The starting design was an 84-residue minibinder that had no well-defined position on its target, a polyketide cyclase. All structures and binding effects described here were computed, and none was measured.

Target sequence: MSRIRGTLDIARPVEEVFDFVADQRNEPAYNPRMTASTMLTDGPVGVGTRFAATVLSRGKPLGVTIEVTGFDRPRRMATRSVMAGAVVEGEVRLEPTSGGTRFSWDWTVTLGGPGRFAGPAIALIGRHQERTIWTGLKHHLEQDVSGEAQGEKRADAQRDETERHGVDG

Starting binder sequence: GLNISEEEKEELFDIFVEWLLGYLIERGYNSSALLSFEKFKKLKAEFTKEVAKYYDFLDDDIIDFLKNMSAEKAYEKIKKELDN

Predicted structure:
């Protein structure tokens, strides 16, 4: 069992961020590894809502079933995701700030299969992968508004990277 | 390639070495006398295949890191642990 946590700031209102993330059919827009997400249940997103997602891993599709297990709009959503070899459970939390939203994630990963030492590797890798996904969300939402002044893209060097890549954005 | 710091790459190396050590002990390689470098390389390749098979959610970058770890450095660390 491994724990993955992190936080970042998104310059958008908390309700906007929550509603976009809560509808997990939106995830392919900001997670380049996720190619599909469909809702399996009817009605608005809430406790008991289920999604079927497809994630590319090593060029091959991997199926993920996601169930919403907690829902406190616009501050918290908990989920349980099941895929071959792993169960990921936990939550995202959102708090309004003067500049927008503080977005946090807190996941517990339970692994199947052999090898009692897999957990530390998954925790390290998962920290990096989660930060990449949510940085993608940040960039997507901060650039999603039509007519907004064209902002500069910034390489996020605060996350252990020393490179900056200036590109028009 | 992996977009992580050099410190995180060193941490990941050590984690895989510990994992591989456990894998070897489970298969009866509990002494450095049982483990030549050529045998170690074969066992590391089998370990890599098993990790890739069971944890297919791991990206190519991670599997490539494991494949490209210095077998010599990993072997020397593992021999030291088996001898202690």
């Amino acid at each position: 069992m491994s724990r993955i946590r992190g936080t970042l700031d998104i310059a958008r209102p908390v309700e906007e961020v929550f509603d976009f993330v809560a509808d997990q059919r939106n995830e392919p827009a900001y997670n380049p590894r996720m190619t599909a997400s469909t809702m399996l249940t009817d009605g608005p997103v809430g406790v008991g809502t289920r999604f079927a997602a497809t994630v590319l891993s090593r060029g091959k599709p991997l199926g993920v079933t996601i169930e919403v297990t907690g829902f406190d709009r616009p501050r918290r959503m908990a989920t349980r995701s099941v895929m071959a070899g792993a169960v990921v459970e936990g939550e995202v939390r959102l708090e309004p700030t003067s500049g927008g939203t503080r977005f946090s994630w807190d996941w517990t990963v339970t692994l199947g299969g052999p090898g009692r030492f897999a957990g530390p590797a998954i925790a390290l890798i998962g920290r990096h992968q989660e930060r990449t996904i949510w940085t993608g969300l940040k960039h997507h939402l901060e650039q999603d508004v039509s007519g907004e002044a064209q902002g500069e893209k910034r390489a996020d060097a605060q996350r252990d990277e020393t490179e900056r890549h200036g590109v028009d954005g | 390639g992996l977009n992580i710091s050099e410190e995180e790459k060193e941490e990941l190396f050590d984690i895989f070495v510990e994992w591989l050590l456990g894998y070897l002990i489970e298969r009866g390689y509990n002494s450095s006398a049982l483990l030549s470098f050529e045998k170690f390389k074969k066992l590391k390749a089998e370990f890599t295949k098993e990790v890739a098979k069971y944890y297919d959610f791991l990206d190519d970058d991670i599997i490539d890191f494991l494949k490209n770890m210095s077998a010599e450095k990993a072997y020397e660390k593992i021999k030291k642990e088996l001898d202690n």

Each step altered the incumbent, the best design up to that point, and was judged against it.

In the first step, aspartate in place of binder Leu58 weakened the predicted association with the target. Neither version could be placed reliably, so contacts offered no explanation, though a charge may have suited this loop position less than a hydrophobic side chain did. Leu58 stayed.

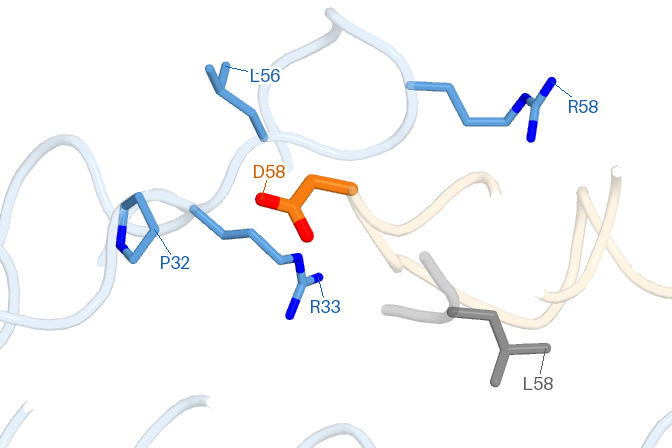
Aspartate (orange) in place of binder Leu58 (gray), with the old binder laid onto the new pose and target Pro32, Arg33, Leu56 and Arg58 in blue. Dashes in these pictures mark polar contacts in a single prediction; the discussion ignores those that don't recur across predictions.

With methionine in place of binder Ile4 and proline in place of binder Asp56, the complex was predicted to form more readily. The binder now took up a definite position. Its Met4 lay against target His128, while its Pro56 touched target Leu62 and Ala84 and made a backbone hydrogen bond to target Ser57. Both substitutions were in loops, where proline can restrict the backbone and methionine can adapt to a neighboring surface. Neither could be credited alone, and both were carried forward.

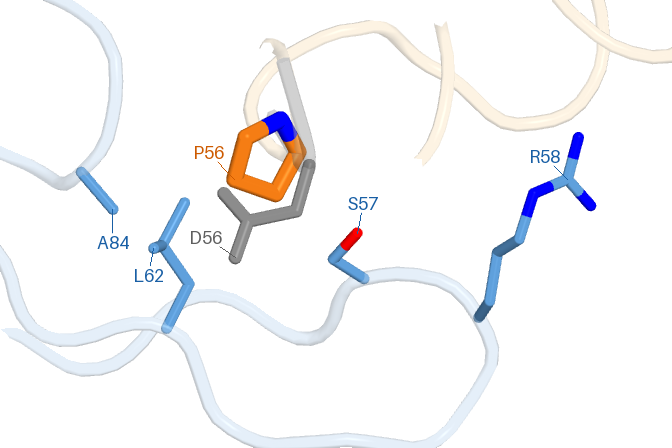
Proline in place of binder Asp56, with target Ser57, Arg58, Leu62 and Ala84.

Isoleucine in place of Gly22, in the binder's first helix, left modelled binding about steady. Glycine had only grazed target Phe117, whereas isoleucine rested against it. The added hydrophobic contact brought no evident benefit, and Gly22 remained.

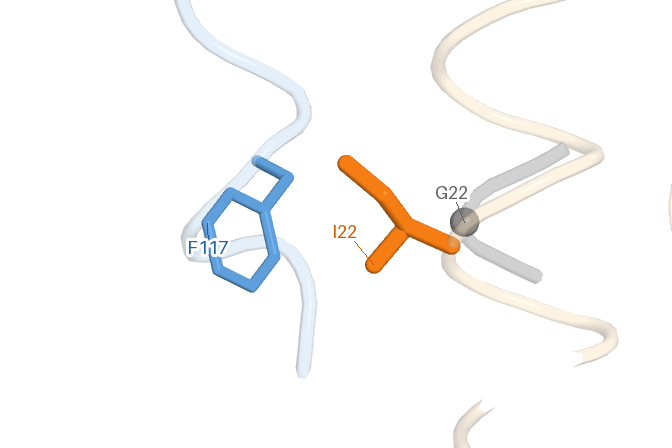
Isoleucine in place of binder Gly22, with target Phe117.

For asparagine in place of binder Phe57, the predicted outcome was a large loss of affinity. This loop phenylalanine had nestled among target Met83, Gly85, Ala86 and Ile122, with backbone hydrogen bonds to target Arg33 and Gln129. The variant had no reliable placement at all. A small polar amide was probably a poor replacement for a ring on so nonpolar a patch, and Phe57 was retained.

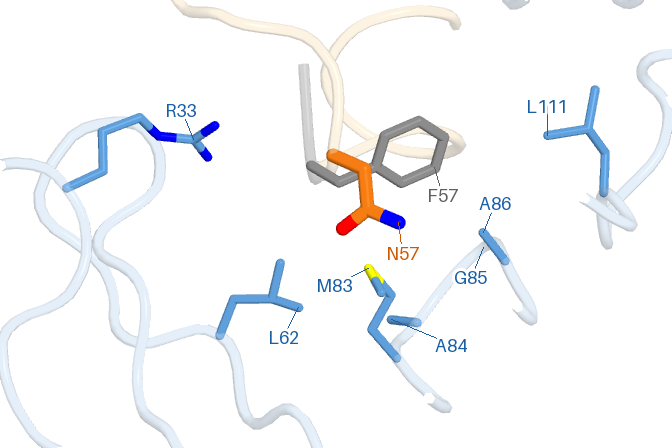
Asparagine in place of binder Phe57, laid onto the earlier design's pose, with target residues including Arg33, Met83, Gly85 and Ala86.

With leucine in place of binder Phe57, affinity was estimated to be far lower than the incumbent's. Leucine preserved the hydrophobic character, yet the binder again lost its defined position. The patch around target Met83 and Ala86 apparently also required the size or flat shape of the ring. The incumbent stood.

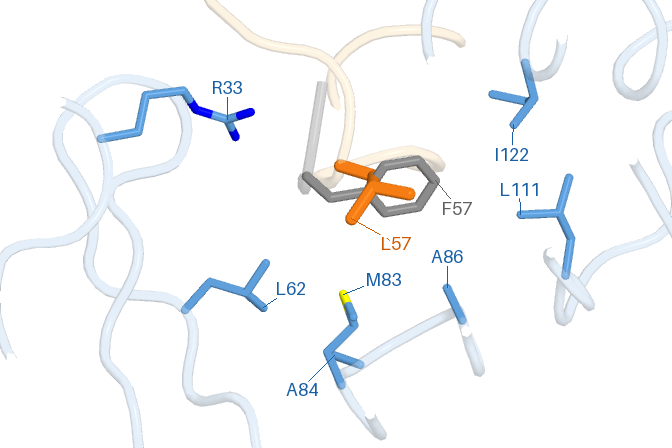
Leucine in place of binder Phe57, with target residues including Met83, Ala86, Leu111 and Ile122.

The binder with tyrosine in place of Ile63, in its third helix, was predicted to outbind the incumbent. Both side chains leaned on target Arg58, and elsewhere binder Glu11 lost its salt bridge to target Arg127. An aromatic ring can interact favorably with arginine, but the contacts did not establish a reason for the gain. Tyr63 was carried forward.

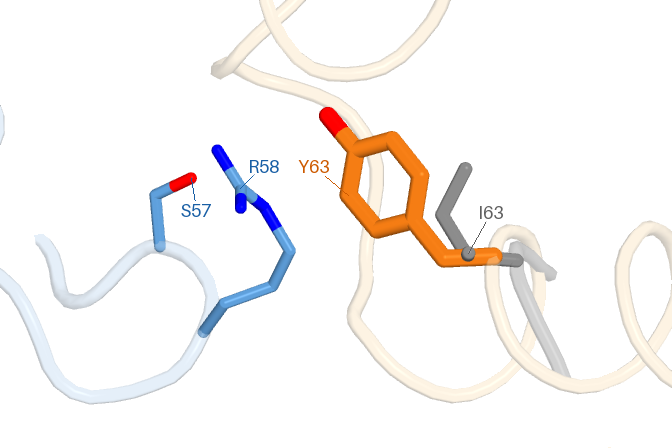
Tyrosine in place of binder Ile63, with target Ser57 and Arg58.

Relative to the new incumbent, alanine in place of binder Asp60 scarcely altered the computed association. This third-helix position still touched target Arg58 but no longer hydrogen-bonded to its backbone. Binder Ile15 gained contact with target Pro120, while binder Tyr55 lost a hydrogen bond to target Pro114 and binder Asp59 let go of target Gln129. These changes were perhaps minor or offsetting. Asp60 stayed.

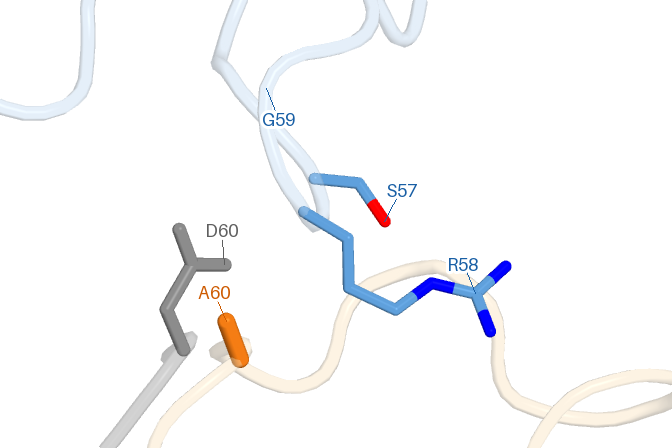
Alanine in place of binder Asp60, with target Ser57, Arg58 and Gly59.

With tryptophan in place of Tyr23, in the binder's first helix, the complex was expected to form more readily. Tyrosine had made no lasting target contact, and tryptophan only brushed target Phe117. Elsewhere, however, binder Ile15 met target Pro120, and binder Glu26 formed a salt bridge with target Arg116. The larger ring may have acted indirectly, by adjusting how the helix sat. Trp23 joined the incumbent.

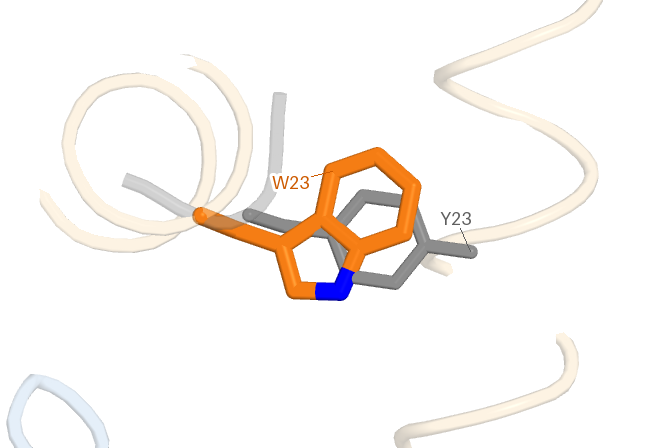
Tryptophan in place of binder Tyr23, with no target residue near enough to be drawn.

Glutamate in place of binder Phe16 made predicted binding deteriorate sharply. Phenylalanine had reached from the first helix to lie against target Ile125, which glutamate hardly touched. Binder Glu26 gained a hydrogen bond to the backbone of target Arg116, but binder Ile15 left target Pro120 and binder Asp59 lost its salt bridge to target Arg33. Trading a large hydrophobic group for a charge beside a nonpolar surface was the likely cost. Phe16 was kept.

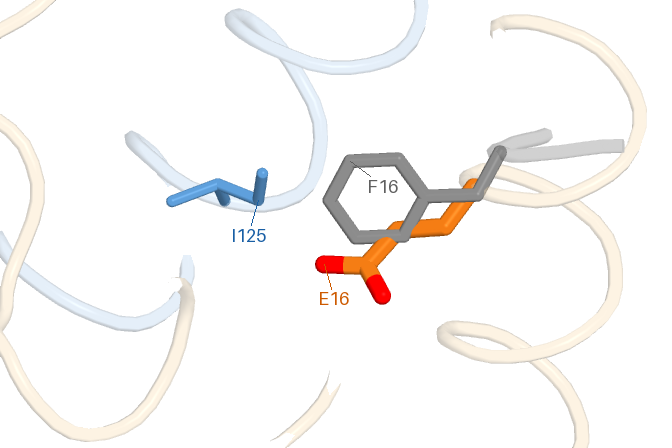
Glutamate in place of binder Phe16, with target Ile125.

For lysine in place of binder Phe57, the prediction was a severe loss of affinity. The ring had been lodged among target Met83, Gly85, Ala86, Leu111 and Ile122, and with lysine no dependable arrangement emerged. As with asparagine and leucine, the missing ring seemed decisive, and burying a charge may have added a penalty. The substitution was discarded.

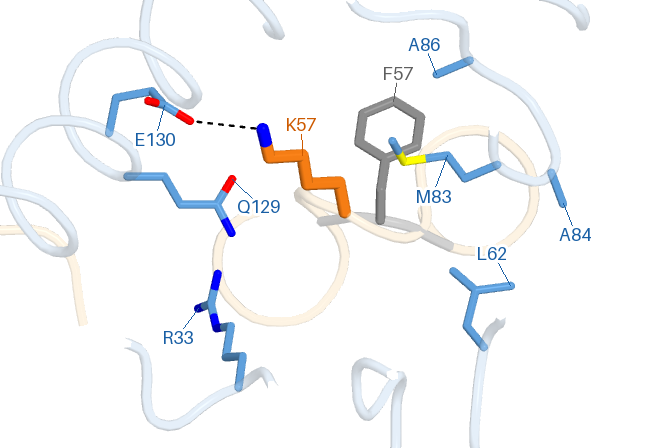
Lysine in place of binder Phe57, with target residues including Arg33, Met83, Ala86 and Glu130.

The variant with alanine in place of binder Ile15 had a higher estimated affinity than the incumbent. Isoleucine had touched target Pro120, Ala121 and Leu124, of which alanine kept only Ala121. Binder Tyr55 also left target Ala118, but binder Leu2 now rested on target His128, and binder Asn3 made a backbone hydrogen bond to that histidine. A small, helix-favoring side chain may have let the first helix settle more comfortably. Ala15 was adopted.

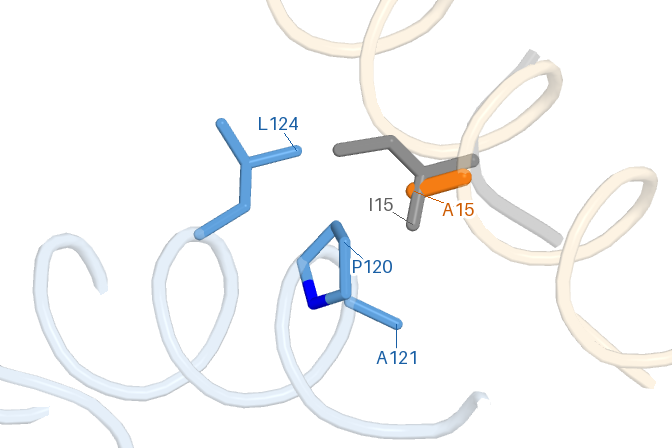
Alanine in place of binder Ile15, with target Pro120, Ala121 and Leu124.

Relative to that incumbent, valine in place of binder Asp59 weakened the modelled association. The loop aspartate had formed a salt bridge with target Arg33 and a backbone hydrogen bond to target Gln129, whereas valine merely skimmed target Ser57. Other binder residues gained contacts with target Ala121 and Ser57, but binder Phe57 parted from target Leu111 and Ile122, and binder Leu2 from target His128. The charge pair probably helped to seat the loop, and Asp59 stayed.

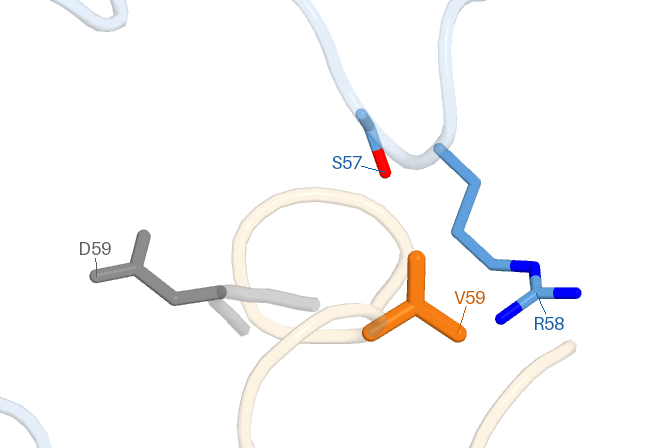
Valine in place of binder Asp59, with the old binder laid onto the new pose beside target Ser57 and Arg58.

Phenylalanine in place of binder Tyr63 held predicted binding roughly steady. Either ring lay against target Arg58, suggesting that the tyrosine hydroxyl contributed little. The incumbent kept Tyr63.

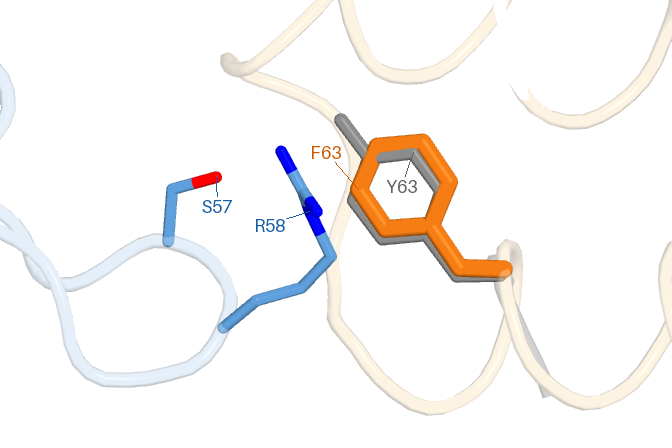
Phenylalanine in place of binder Tyr63, with target Ser57 and Arg58.

For phenylalanine in place of Leu12, in the binder's first helix, the computed outcome was a loss of affinity. Leucine had touched target Ile125, and the ring reached target Leu124 and His128 as well. Binder Trp19 gained contact with target Ile122, while binder Asn3 lost its backbone hydrogen bond to target His128. Despite the broader contact, the extra bulk may have disturbed the fit between the helices. Leu12 remained.

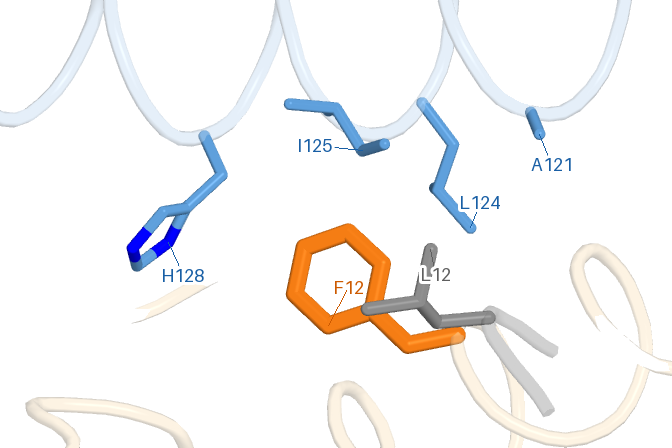
Phenylalanine in place of binder Leu12, with target Ala121, Leu124, Ile125 and His128.

With phenylalanine in place of binder Leu58, affinity was estimated to be close to the incumbent's. Both residues contacted target Ile122 and Ile125. The binder's loop gained backbone hydrogen bonds to target Arg33 and Gln129, while binder Tyr54 left target Gly113 and binder Phe57 left target Leu111. Together with the earlier aspartate result, this suggested that hydrophobicity mattered more here than exact shape. Leu58 was retained.

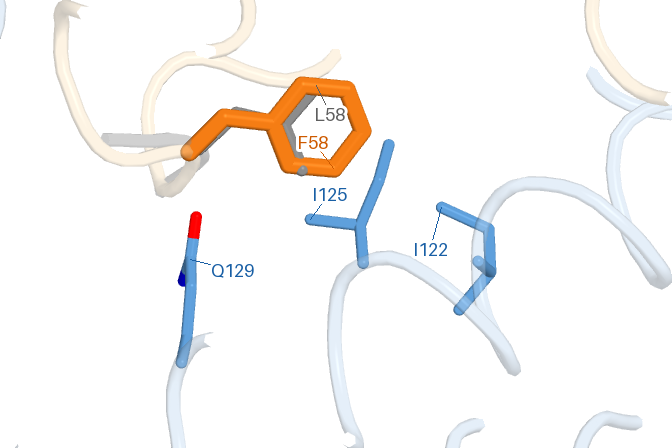
Phenylalanine in place of binder Leu58, with target Ile122, Ile125 and Gln129.

The binder with isoleucine in place of Tyr63 was predicted to outbind the incumbent. Contact with target Arg58 persisted, and binder Tyr55 gained a backbone hydrogen bond to that arginine. Binder Leu12 and Phe16 met target Ala121, while binder Leu2, Phe16 and Asp59 lost interactions with target His128, Ile125 and Gln129, respectively. This step restored the starting residue, so the exchange had been favored in both directions. The binder had acquired Trp23 and Ala15 in between, which may have shifted the preference, but the contacts did not clearly explain the reversal. Ile63 was kept.

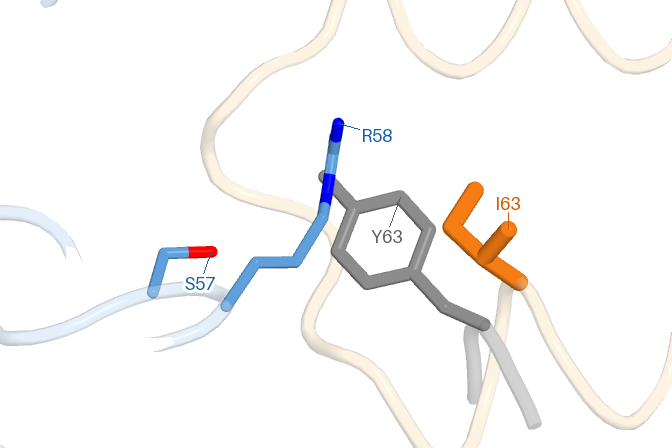
Isoleucine in place of binder Tyr63, with target Ser57 and Arg58.

Relative to the incumbent, leucine in place of binder Pro56 weakened the predicted association. Leucine still engaged target Ser57 and Leu62 and added a backbone hydrogen bond to target Arg33, but it lost target Ala84. Binder Phe57 left target Gly85 while gaining a backbone hydrogen bond to target Gln129, and contacts elsewhere shifted from target Ala121 toward Ile125 and His128. Proline's rigid ring may have held the loop in a more suitable shape, and Pro56 stayed.

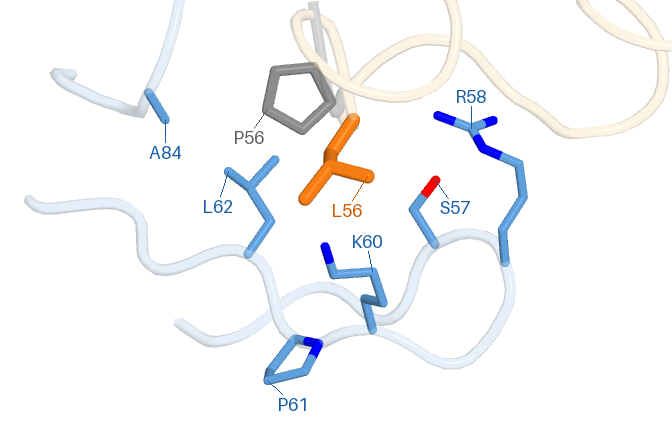
Leucine in place of binder Pro56, with target residues including Ser57, Arg58, Leu62 and Ala84.

The best design overall carried methionine in place of Ile4, alanine in place of Ile15, tryptophan in place of Tyr23 and proline in place of Asp56. It had a well-defined modelled interface and was predicted to bind far better than the starting design.

Final binder sequence: GLNMSEEEKEELFDAFVEWLLGWLIERGYNSSALLSFEKFKKLKAEFTKEVAKYYPFLDDDIIDFLKNMSAEKAYEKIKKELDN

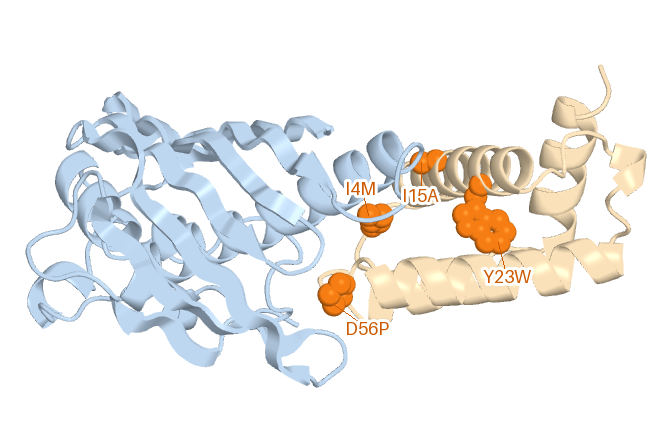
The whole final complex, with the target in pale blue, the binder in pale orange and the side chains that differ from the start as orange spheres.

Taken together, the predictions favored a binder that gripped this target with a loop and a helix. In the loop, they called most clearly for phenylalanine at position 57, set among target Met83, Gly85, Ala86, Leu111 and Ile122. Around it they favored proline at 56, a hydrophobic residue at 58 against target Ile125, and aspartate at 59 paired with target Arg33. Binder positions 60 and 63, beside target Arg58, were more tolerant.

Along the binder's first helix, the predictions favored leucine at 12, a small alanine at 15 and phenylalanine at 16, facing the nonpolar target surface from Pro120 to Ile125, with tryptophan at 23 on the fringe. Binder Trp19 covered target Phe117, Ala118 and Ala121, and binder Glu8, Glu11 and Glu26 paired with target Arg131, Arg127 and Arg116, respectively, although none of these was tested by substitution. Binder Met4 touched target His128, but its contribution was never isolated.

The predictions argued against giving up the ring at binder position 57, even for leucine, and against a negative charge at 16 or 58. They also disfavored extra bulk at 12 or 15, leucine at 56 and valine at 59. Added contact alone was no guarantee of better predicted binding, which appeared to depend more on matching each side chain's size and polarity to the surface it faced.